The target was a DUF2922 domain-containing protein.

Target sequence: METLRYTYLYEVISTGEKSEFSQMATSKEEAAALIVARIADLEFTGEEDIKLGDLIAISKQVGDNYVACEGCAS

Starting nanobody, numbered sequentially along the chain: QVQLQESGGGLVQAGGSLRLSCAASGSTSLIDEYGWYRQAPGKQRELLASILRDGSTDYADSVKDRFTISRDNAKNTVYLQINSLKPEDTAVYYCNSGWYIDSYGIRIYWGQGTQVTVSS

In silico complex, binder last:
């Protein structure tokens, strides 16, 4: 099973912080779930406080350049 | 929280040089990697160079003979020296920073960009 790096936009609703998080995962759905959980943990808040935005990049390896995601749009 | 501010862009004639700066503030001790990117109108954002905490660097093949990334740890500032500029280098130049949570997750912050315009 191939692991890729998925980069999503996110917002922390309670603080209004908007940024990006890049996660290694086997699918974009797995990446999305991991990102929400990990951001919530880092912010000491619940997953409901994390608004996940667009998938903006997929990379083939850790540290690779961003690769445009065909068909990724909000 | 990390904030990045690029500077040093401007109008320059072909063959000229610029040094771009990226000043980091906030939780800068957490940053593992800085990168420089550019985006021309209608094109995808392109990685140019990166520098790790240990000083190791990596470059895109298209620019490795003309661009040099460096850092000044005392000033929390990363530089991109861009030499032998061509009209094709015209773009907005961005820096970013990454904080590796572990080998699988990276928290990424971007600057707002600085315009570089190369005239013939």
């Amino acid at each position: 099973m191939e692991t890729l790096r998925y980069t999503y936009l996110y917002e922390v609703i309670s603080t209004g912080e908007k940024s990006e998080f890049s996660q290694m995962a086997t699918s974009k759905e797995e990446a999305a779930a991991l990102i929400v959980a990990r951001i919530a943990d880092l912010e000491f808040t619940g997953e409901e406080d994390i608004k996940l935005g667009d998938l903006i990049a997929i990379s083939k390896q850790v540290g690779d350049n961003y690769v445009a995601c065909e068909g990724c749009a909000s | 929280q990390v904030q990045l501010q690029e500077s040093g862009g401007g109008l320059v004639q072909a063959g000229g040089s610029l040094r771009l700066s990226c000043a980091a503030s906030g939780s800068t001790s957490l940053i593992d990697e800085y990168g420089w990117y550019r985006q021309a109108p209608g094109k995808q954002r392109e990685l140019l160079a990166s520098i790790l905490r240990d000083g190791s660097t990596d470059y895109a093949d298209s620019v490795k003979d003309r661009f040099t990334i460096s850092r000044d740890n005392a000033k929390n500032t990363v530089y991109l020296q861009i030499n032998s500029l061509k009209p094709e280098d015209t773009a907005v130049y961005y820096c970013n920073s990454g904080w590796y949570i572990d080998s699988y997750g990276i928290r990424i912050y971007w600057g707002q960009g600085t315009q570089v315009t190369v005239s013939s």

None of these binders was made or tested; all structures and binding effects are computed predictions.

## Mutant 1: Tyr104 to Trp

Swapped into the starting design, Tyr104 to Trp in the binder's CDR3 did not alter predicted binding. Either residue lay against the target's Met24 and used its backbone to hydrogen-bond with Gln23 and Met24. The larger ring apparently added nothing, and Tyr stayed.

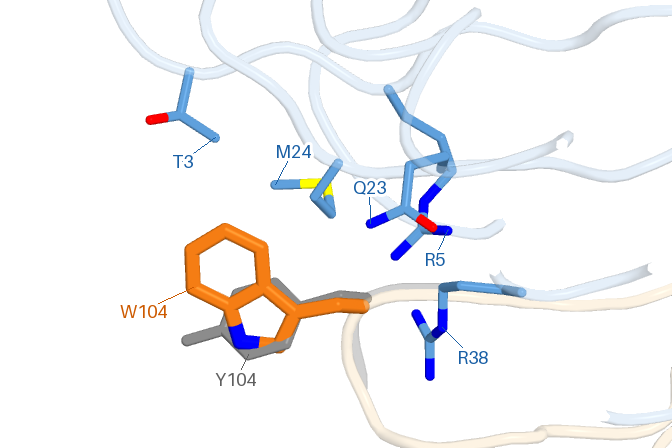
Tyr104 to Trp, with the old side chain in gray, the new one in orange, and target residues including Gln23 and Met24 in blue. Each close-up shows one of several predicted models, with close polar atoms joined by dashes; the text follows the consensus of the predictions, so the two can differ.

## Mutant 2: positions 101, 103, 105 and 106

Introducing Ile101 to Leu, Ser103 to Gly, Gly105 to Ala and Ile106 to Leu lowered predicted binding. Ile101 had rested against the target's Phe21, Arg38 and Leu42, while Ile106 touched Arg5 and paired backbones with Ser22. The mutant could not be placed reliably on the target, so its contacts offered no explanation. The edits were dropped.

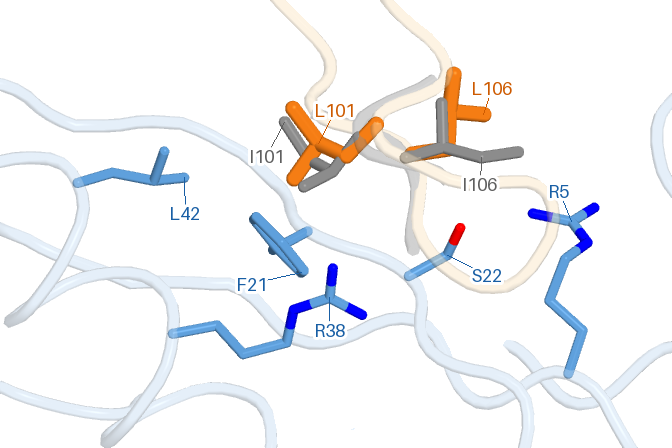
Ile106 to Leu and Ile101 to Leu, with target Arg5, Phe21, Ser22, Arg38 and Leu42.

## Mutant 3: Ile108 to Arg

As far as modelled binding went, Ile108 to Arg was beneficial and was carried forward. Like Ile, Arg leaned on the target's Glu20 and made backbone hydrogen bonds to Ser19 and Glu20, so the gain may have been indirect. Elsewhere, binder Leu47 and Trp99 reached target Gly63 and Leu42, respectively. Binder Tyr104 moved a backbone bond from target Gln23 to Arg5, and Ile101 lost touch with target Arg38.

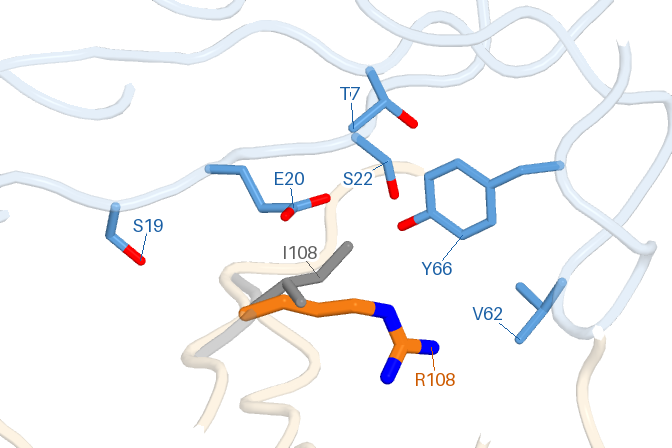
Ile108 to Arg, with target Ser19, Glu20 and Ser22.

## Mutant 4: positions 58, 98, 104 and 108

Carrying Asp58 to Asn, Gly98 to Gln, Tyr104 to Asp and Arg108 back to Ile, the nanobody was predicted to bind more strongly than the best design so far, and replaced it. Asn58 in CDR2 only grazed the target's Asn65, and Gln98 made no lasting contact. Asp104 and Ile108 kept their predecessors' interactions with the target's strand. The contacts did not explain the gain, and no single edit could be credited.

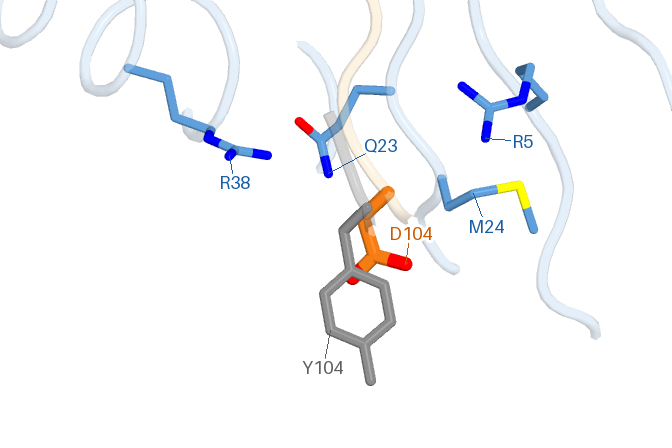
Tyr104 to Asp, with target Arg5, Gln23, Met24 and Arg38.

## Mutant 5: Trp99 to Glu

This mutant changed Trp99 to Glu in CDR3; predicted binding was enhanced, and the edit was kept. Trp had touched the target's Leu42, whereas Glu found no steady partner. Binder Arg107 also lost its hydrogen bond to target Tyr10 and its salt bridge to Glu17. These losses did not account for the improvement, but they suggested that those contacts were dispensable.

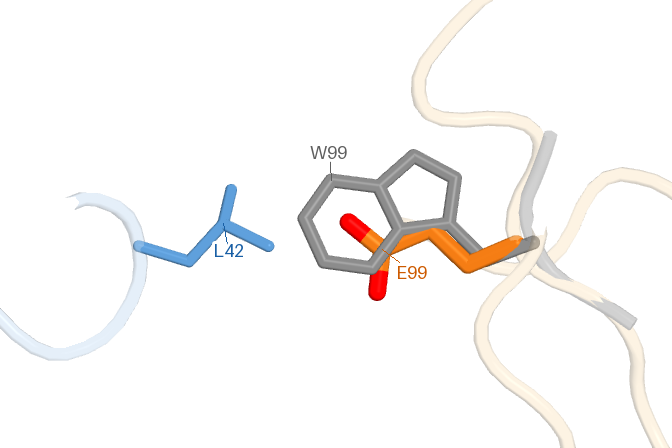
Trp99 to Glu, with target Leu42.

## Mutant 6: positions 103, 104, 105 and 108

With Ser103 to Glu, Asp104 to Tyr, Gly105 to Ala and Ile108 to Lys, computed binding came out weaker than for the best design so far. Position 103 lost its backbone bond to the target's Arg5, while 104 and 108 kept their contacts. The new methyl group of Ala105 pressed against target Phe21 and Arg38, possibly crowding them, though its effect was not isolated. None of the edits was retained.

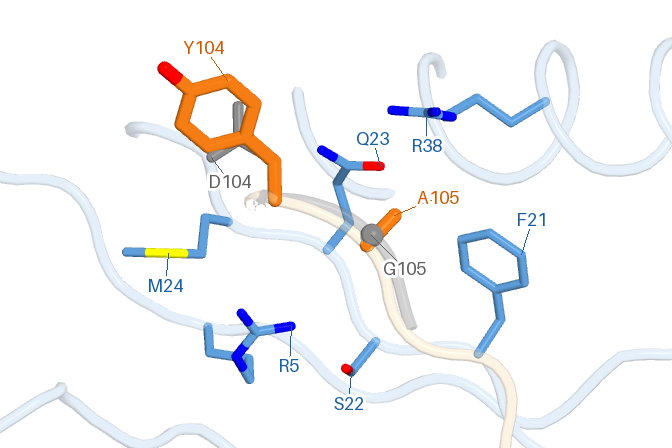
Asp104 to Tyr and Gly105 to Ala, with target Arg5, Phe21, Met24 and Arg38.

## Mutant 7: Arg107 to Leu

Placed in the best design so far, Arg107 to Leu impaired predicted binding. Arg had lain against the target's Phe21 while forming a salt bridge with Glu43 on a helix. Leu kept the Phe21 contact and reached target Tyr10, but had no charge to offer Glu43. The added packing seemed a poor exchange for the ion pair, and Arg stayed.

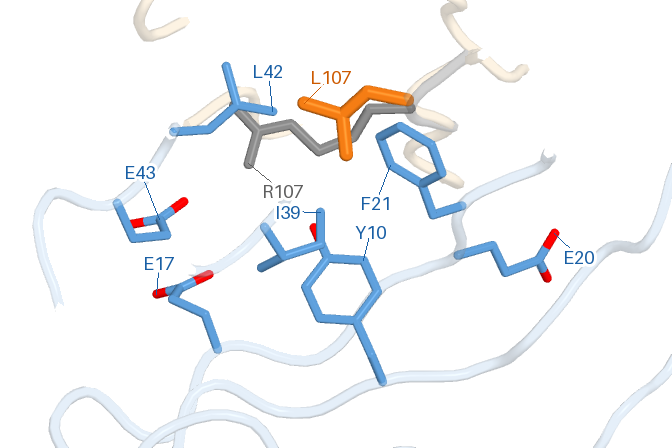
Arg107 to Leu, with target Tyr10, Phe21 and Glu43.

## Mutant 8: Asp104 to Leu

Introducing Asp104 to Leu left predicted binding intact. Leu still sat against the target's Met24 and paired with its backbone, although binder positions 103 and 104 lost their backbone bonds to target Arg5. As with Trp earlier, the hold on Met24 appeared to tolerate a different side chain. With nothing gained, Asp remained.

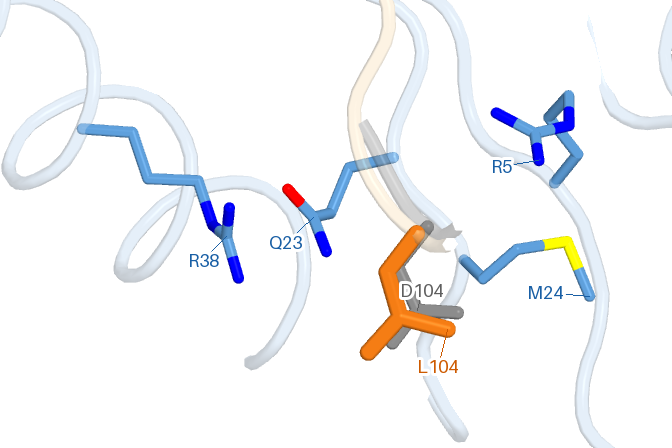
Asp104 to Leu, with target Arg5, Gln23, Met24 and Arg38.

## Mutant 9: Gln98 to Asn

For modelled binding, Gln98 to Asn was neutral. Neither amide made a persistent contact with the target, which probably explained why shortening this CDR3 side chain mattered so little. Gln was retained.

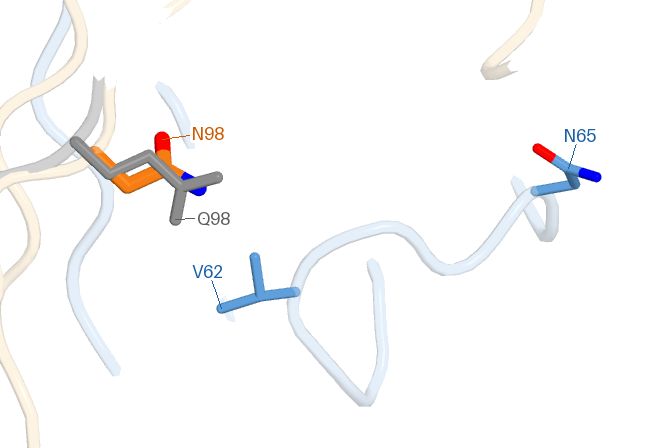
Gln98 to Asn, with target Val62 and Asn65.

## Mutant 10: Asp102 to Glu

Carrying Asp102 to Glu, the nanobody was expected to be a stronger binder and became the best design so far. Asp102 had formed a salt bridge with the target's Arg38; the longer Glu lay against that arginine instead. Binder Asp104 took over the salt bridge and bonded to target Gln23 through both backbone and side chain, while Ser103 and Asp104 released target Arg5. The extra methylene may have helped by letting neighboring residues settle differently.

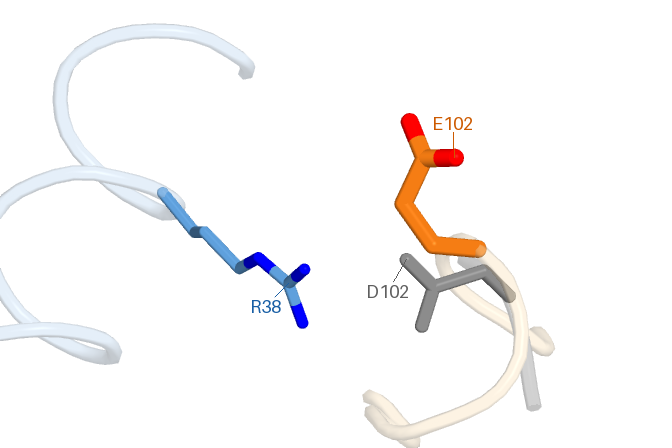
Asp102 to Glu, with target Arg38.

## Mutant 11: Gly105 to Phe

This mutant changed Gly105 to Phe; predicted binding was greatly diminished, so Gly stayed. Gly had only brushed the target, whereas the ring pushed against its Phe21, Gln23, Ile35 and Arg38. Binder Ser103 and Ile108 gained contacts too, but Glu102 lost its hold on target Arg38. Bulk between the target's strand and helix probably strained the loop's fit despite the added contacts.

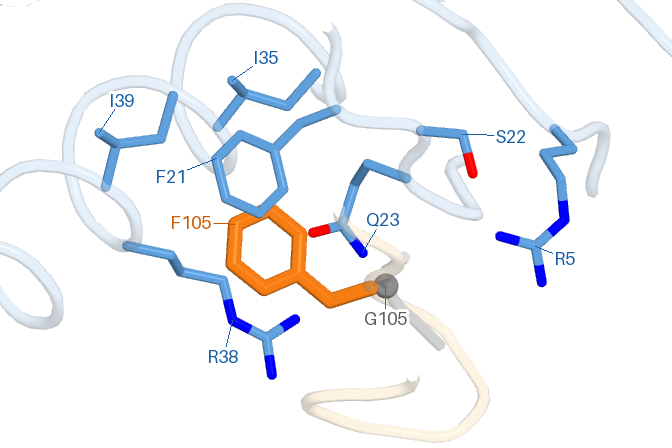
Gly105 to Phe, with target Phe21, Gln23, Ile35 and Arg38.

## Mutant 12: positions 101, 102, 104 and 109

With Ile101 to Val, Glu102 to Thr, Asp104 to Glu and Tyr109 to Trp, predicted binding came out weaker than for the best design so far. Val101 still met the target's Phe21 and Leu42, while Thr102 replaced packing against Arg38 with a backbone bond. Glu104 left target Gln23 and Arg38 for a salt bridge with Arg5. Trp109 kept a hydrogen bond to target Glu17 but no longer nestled against it or Ser19. Any of these shifts could have contributed, and the edits were discarded.

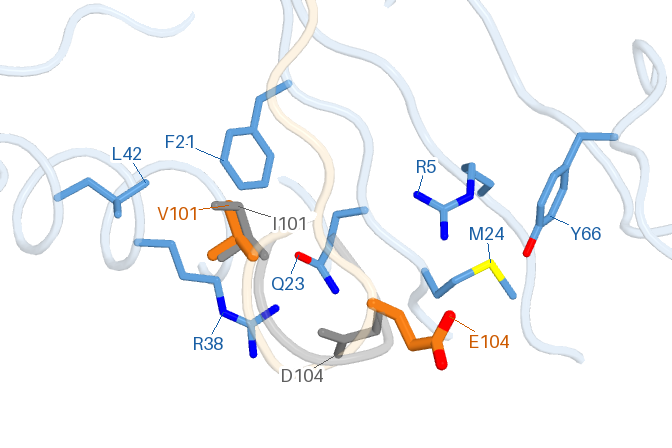
Asp104 to Glu and Ile101 to Val, with target Arg5, Phe21, Gln23, Arg38 and Leu42.

## Mutant 13: Asp104 to Pro

Swapped into the best design so far, Asp104 to Pro severely impaired modelled binding and was not kept. Pro preserved the contacts with the target's Met24 and gained a backbone bond to Arg5, but lost the Gln23 hydrogen bonds and the Arg38 salt bridge. Binder Glu102 also slipped off Arg38. Because uncharged Leu had been tolerated here in an earlier design, proline's restricted backbone may have mattered alongside the lost polar contacts.

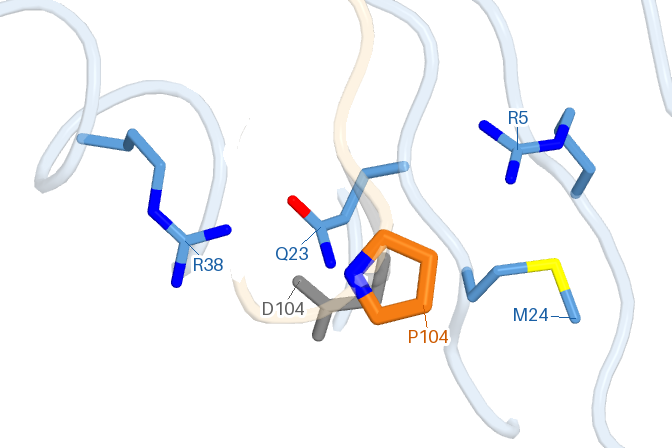
Asp104 to Pro, with target Arg5, Gln23, Met24 and Arg38.

## Mutant 14: positions 105, 106, 108 and 109

Introducing Gly105 to Pro, Ile106 to Met, Ile108 to Glu and Tyr109 to Asp sharply lowered predicted binding. This stretch had paired backbones with the target's Glu20 and Ser22 and hydrogen-bonded to Glu17. No dependable bound structure emerged, so the cause remained uncertain. Proline might have distorted the pairing, or the new acids might have been repelled by target Glu17 and Glu20. The edits were set aside.

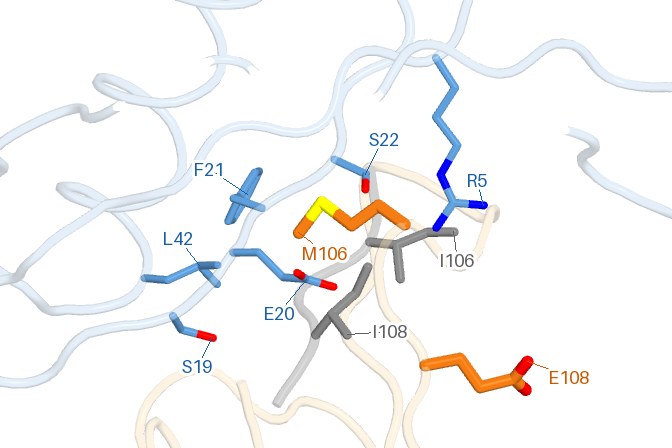
Ile106 to Met and Ile108 to Glu, with target Arg5, Ser19, Glu20 and Ser22.

## Mutant 15: Ile101 to Leu

As far as predicted binding went, Ile101 to Leu was detrimental, and Ile stayed. Both isomers touched the target's Phe21 and Leu42. With Leu, however, binder Glu102 parted from target Arg38, and Asp104 traded its bonds to target Gln23 for a backbone bond to Arg5, while Ser103 picked up Gln23. Moving the side chain's branch point seemingly disturbed the neighboring polar contacts.

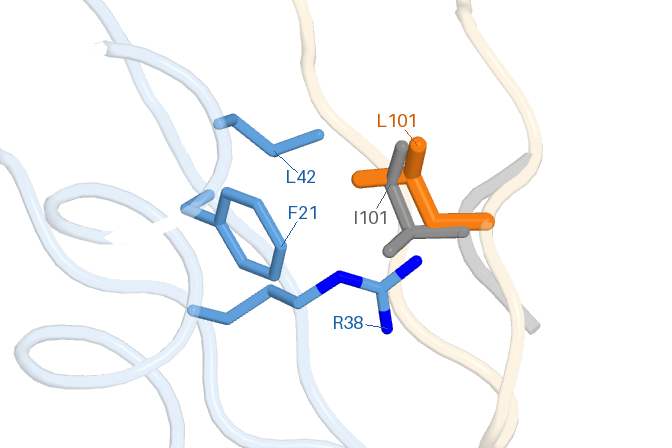
Ile101 to Leu, with target Phe21, Arg38 and Leu42.

## Mutant 16: positions 102, 103, 104 and 108

Carrying Glu102 to Asp, Ser103 to Asp, Asp104 to Glu and Ile108 to Leu, the nanobody was predicted to bind more weakly than the best design so far. Asp102 regained its salt bridge to the target's Arg38, while Glu104 lost Arg38 and Gln23 and made a backbone bond to Arg5. Asp103 merely skimmed the target, and Leu108 added packing against its Glu20 and Phe21. Undoing the arrangement of mutant 10 was a plausible cause, though not an isolated one. The edits were dropped.

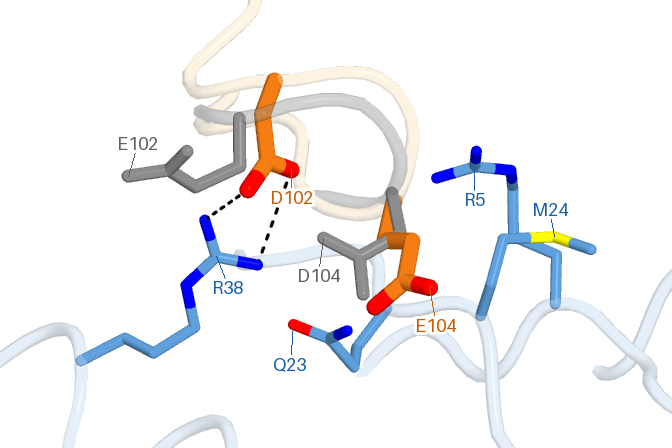
Asp104 to Glu and Glu102 to Asp, with target Arg5, Gln23, Met24 and Arg38.

## What the predictions favored

Mutant 10 was the best design overall, with far stronger predicted binding than the start. It carried Asp58 to Asn, Gly98 to Gln, Trp99 to Glu, Asp102 to Glu and Tyr104 to Asp.

Final sequence: QVQLQESGGGLVQAGGSLRLSCAASGSTSLIDEYGWYRQAPGKQRELLASILRDGSTNYADSVKDRFTISRDNAKNTVYLQINSLKPEDTAVYYCNSQEYIESDGIRIYWGQGTQVTVSS

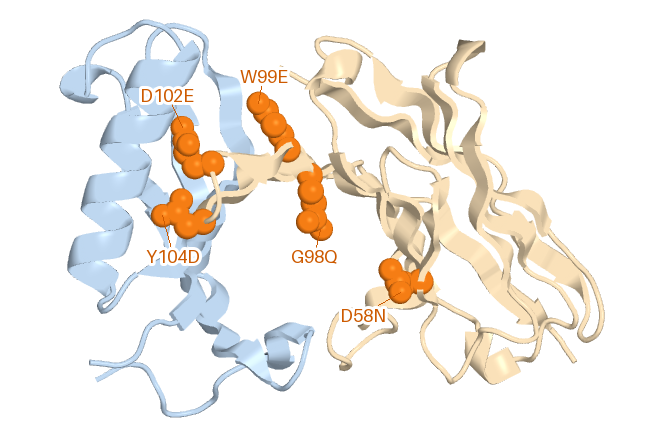
The final complex, with the target in pale blue, the binder in pale orange, and side chains differing from the start as orange spheres.

The predictions favored a CDR3 running along the target's strand, with binder positions 104, 106 and 108 pairing backbones with Met24, Ser22 and Glu20. Binder Gln1 and Tyr109 added hydrogen bonds to target Glu17, as Trp110 did to Glu20.

Among side chains, they favored Ile at 101 against the target's hydrophobic Phe21 and Leu42, and a positive Arg at 107 facing Glu43. Around target Arg38 and Gln23, the preferred pairing was the longer acid, Glu, at 102 with the shorter Asp at 104. Gly suited 105, and Glu was preferred to Trp at 99 despite making no steady contact.

The predictions argued against bulk at 105, proline at 104, removing the charge at 107, and even the conservative change to Leu at 101.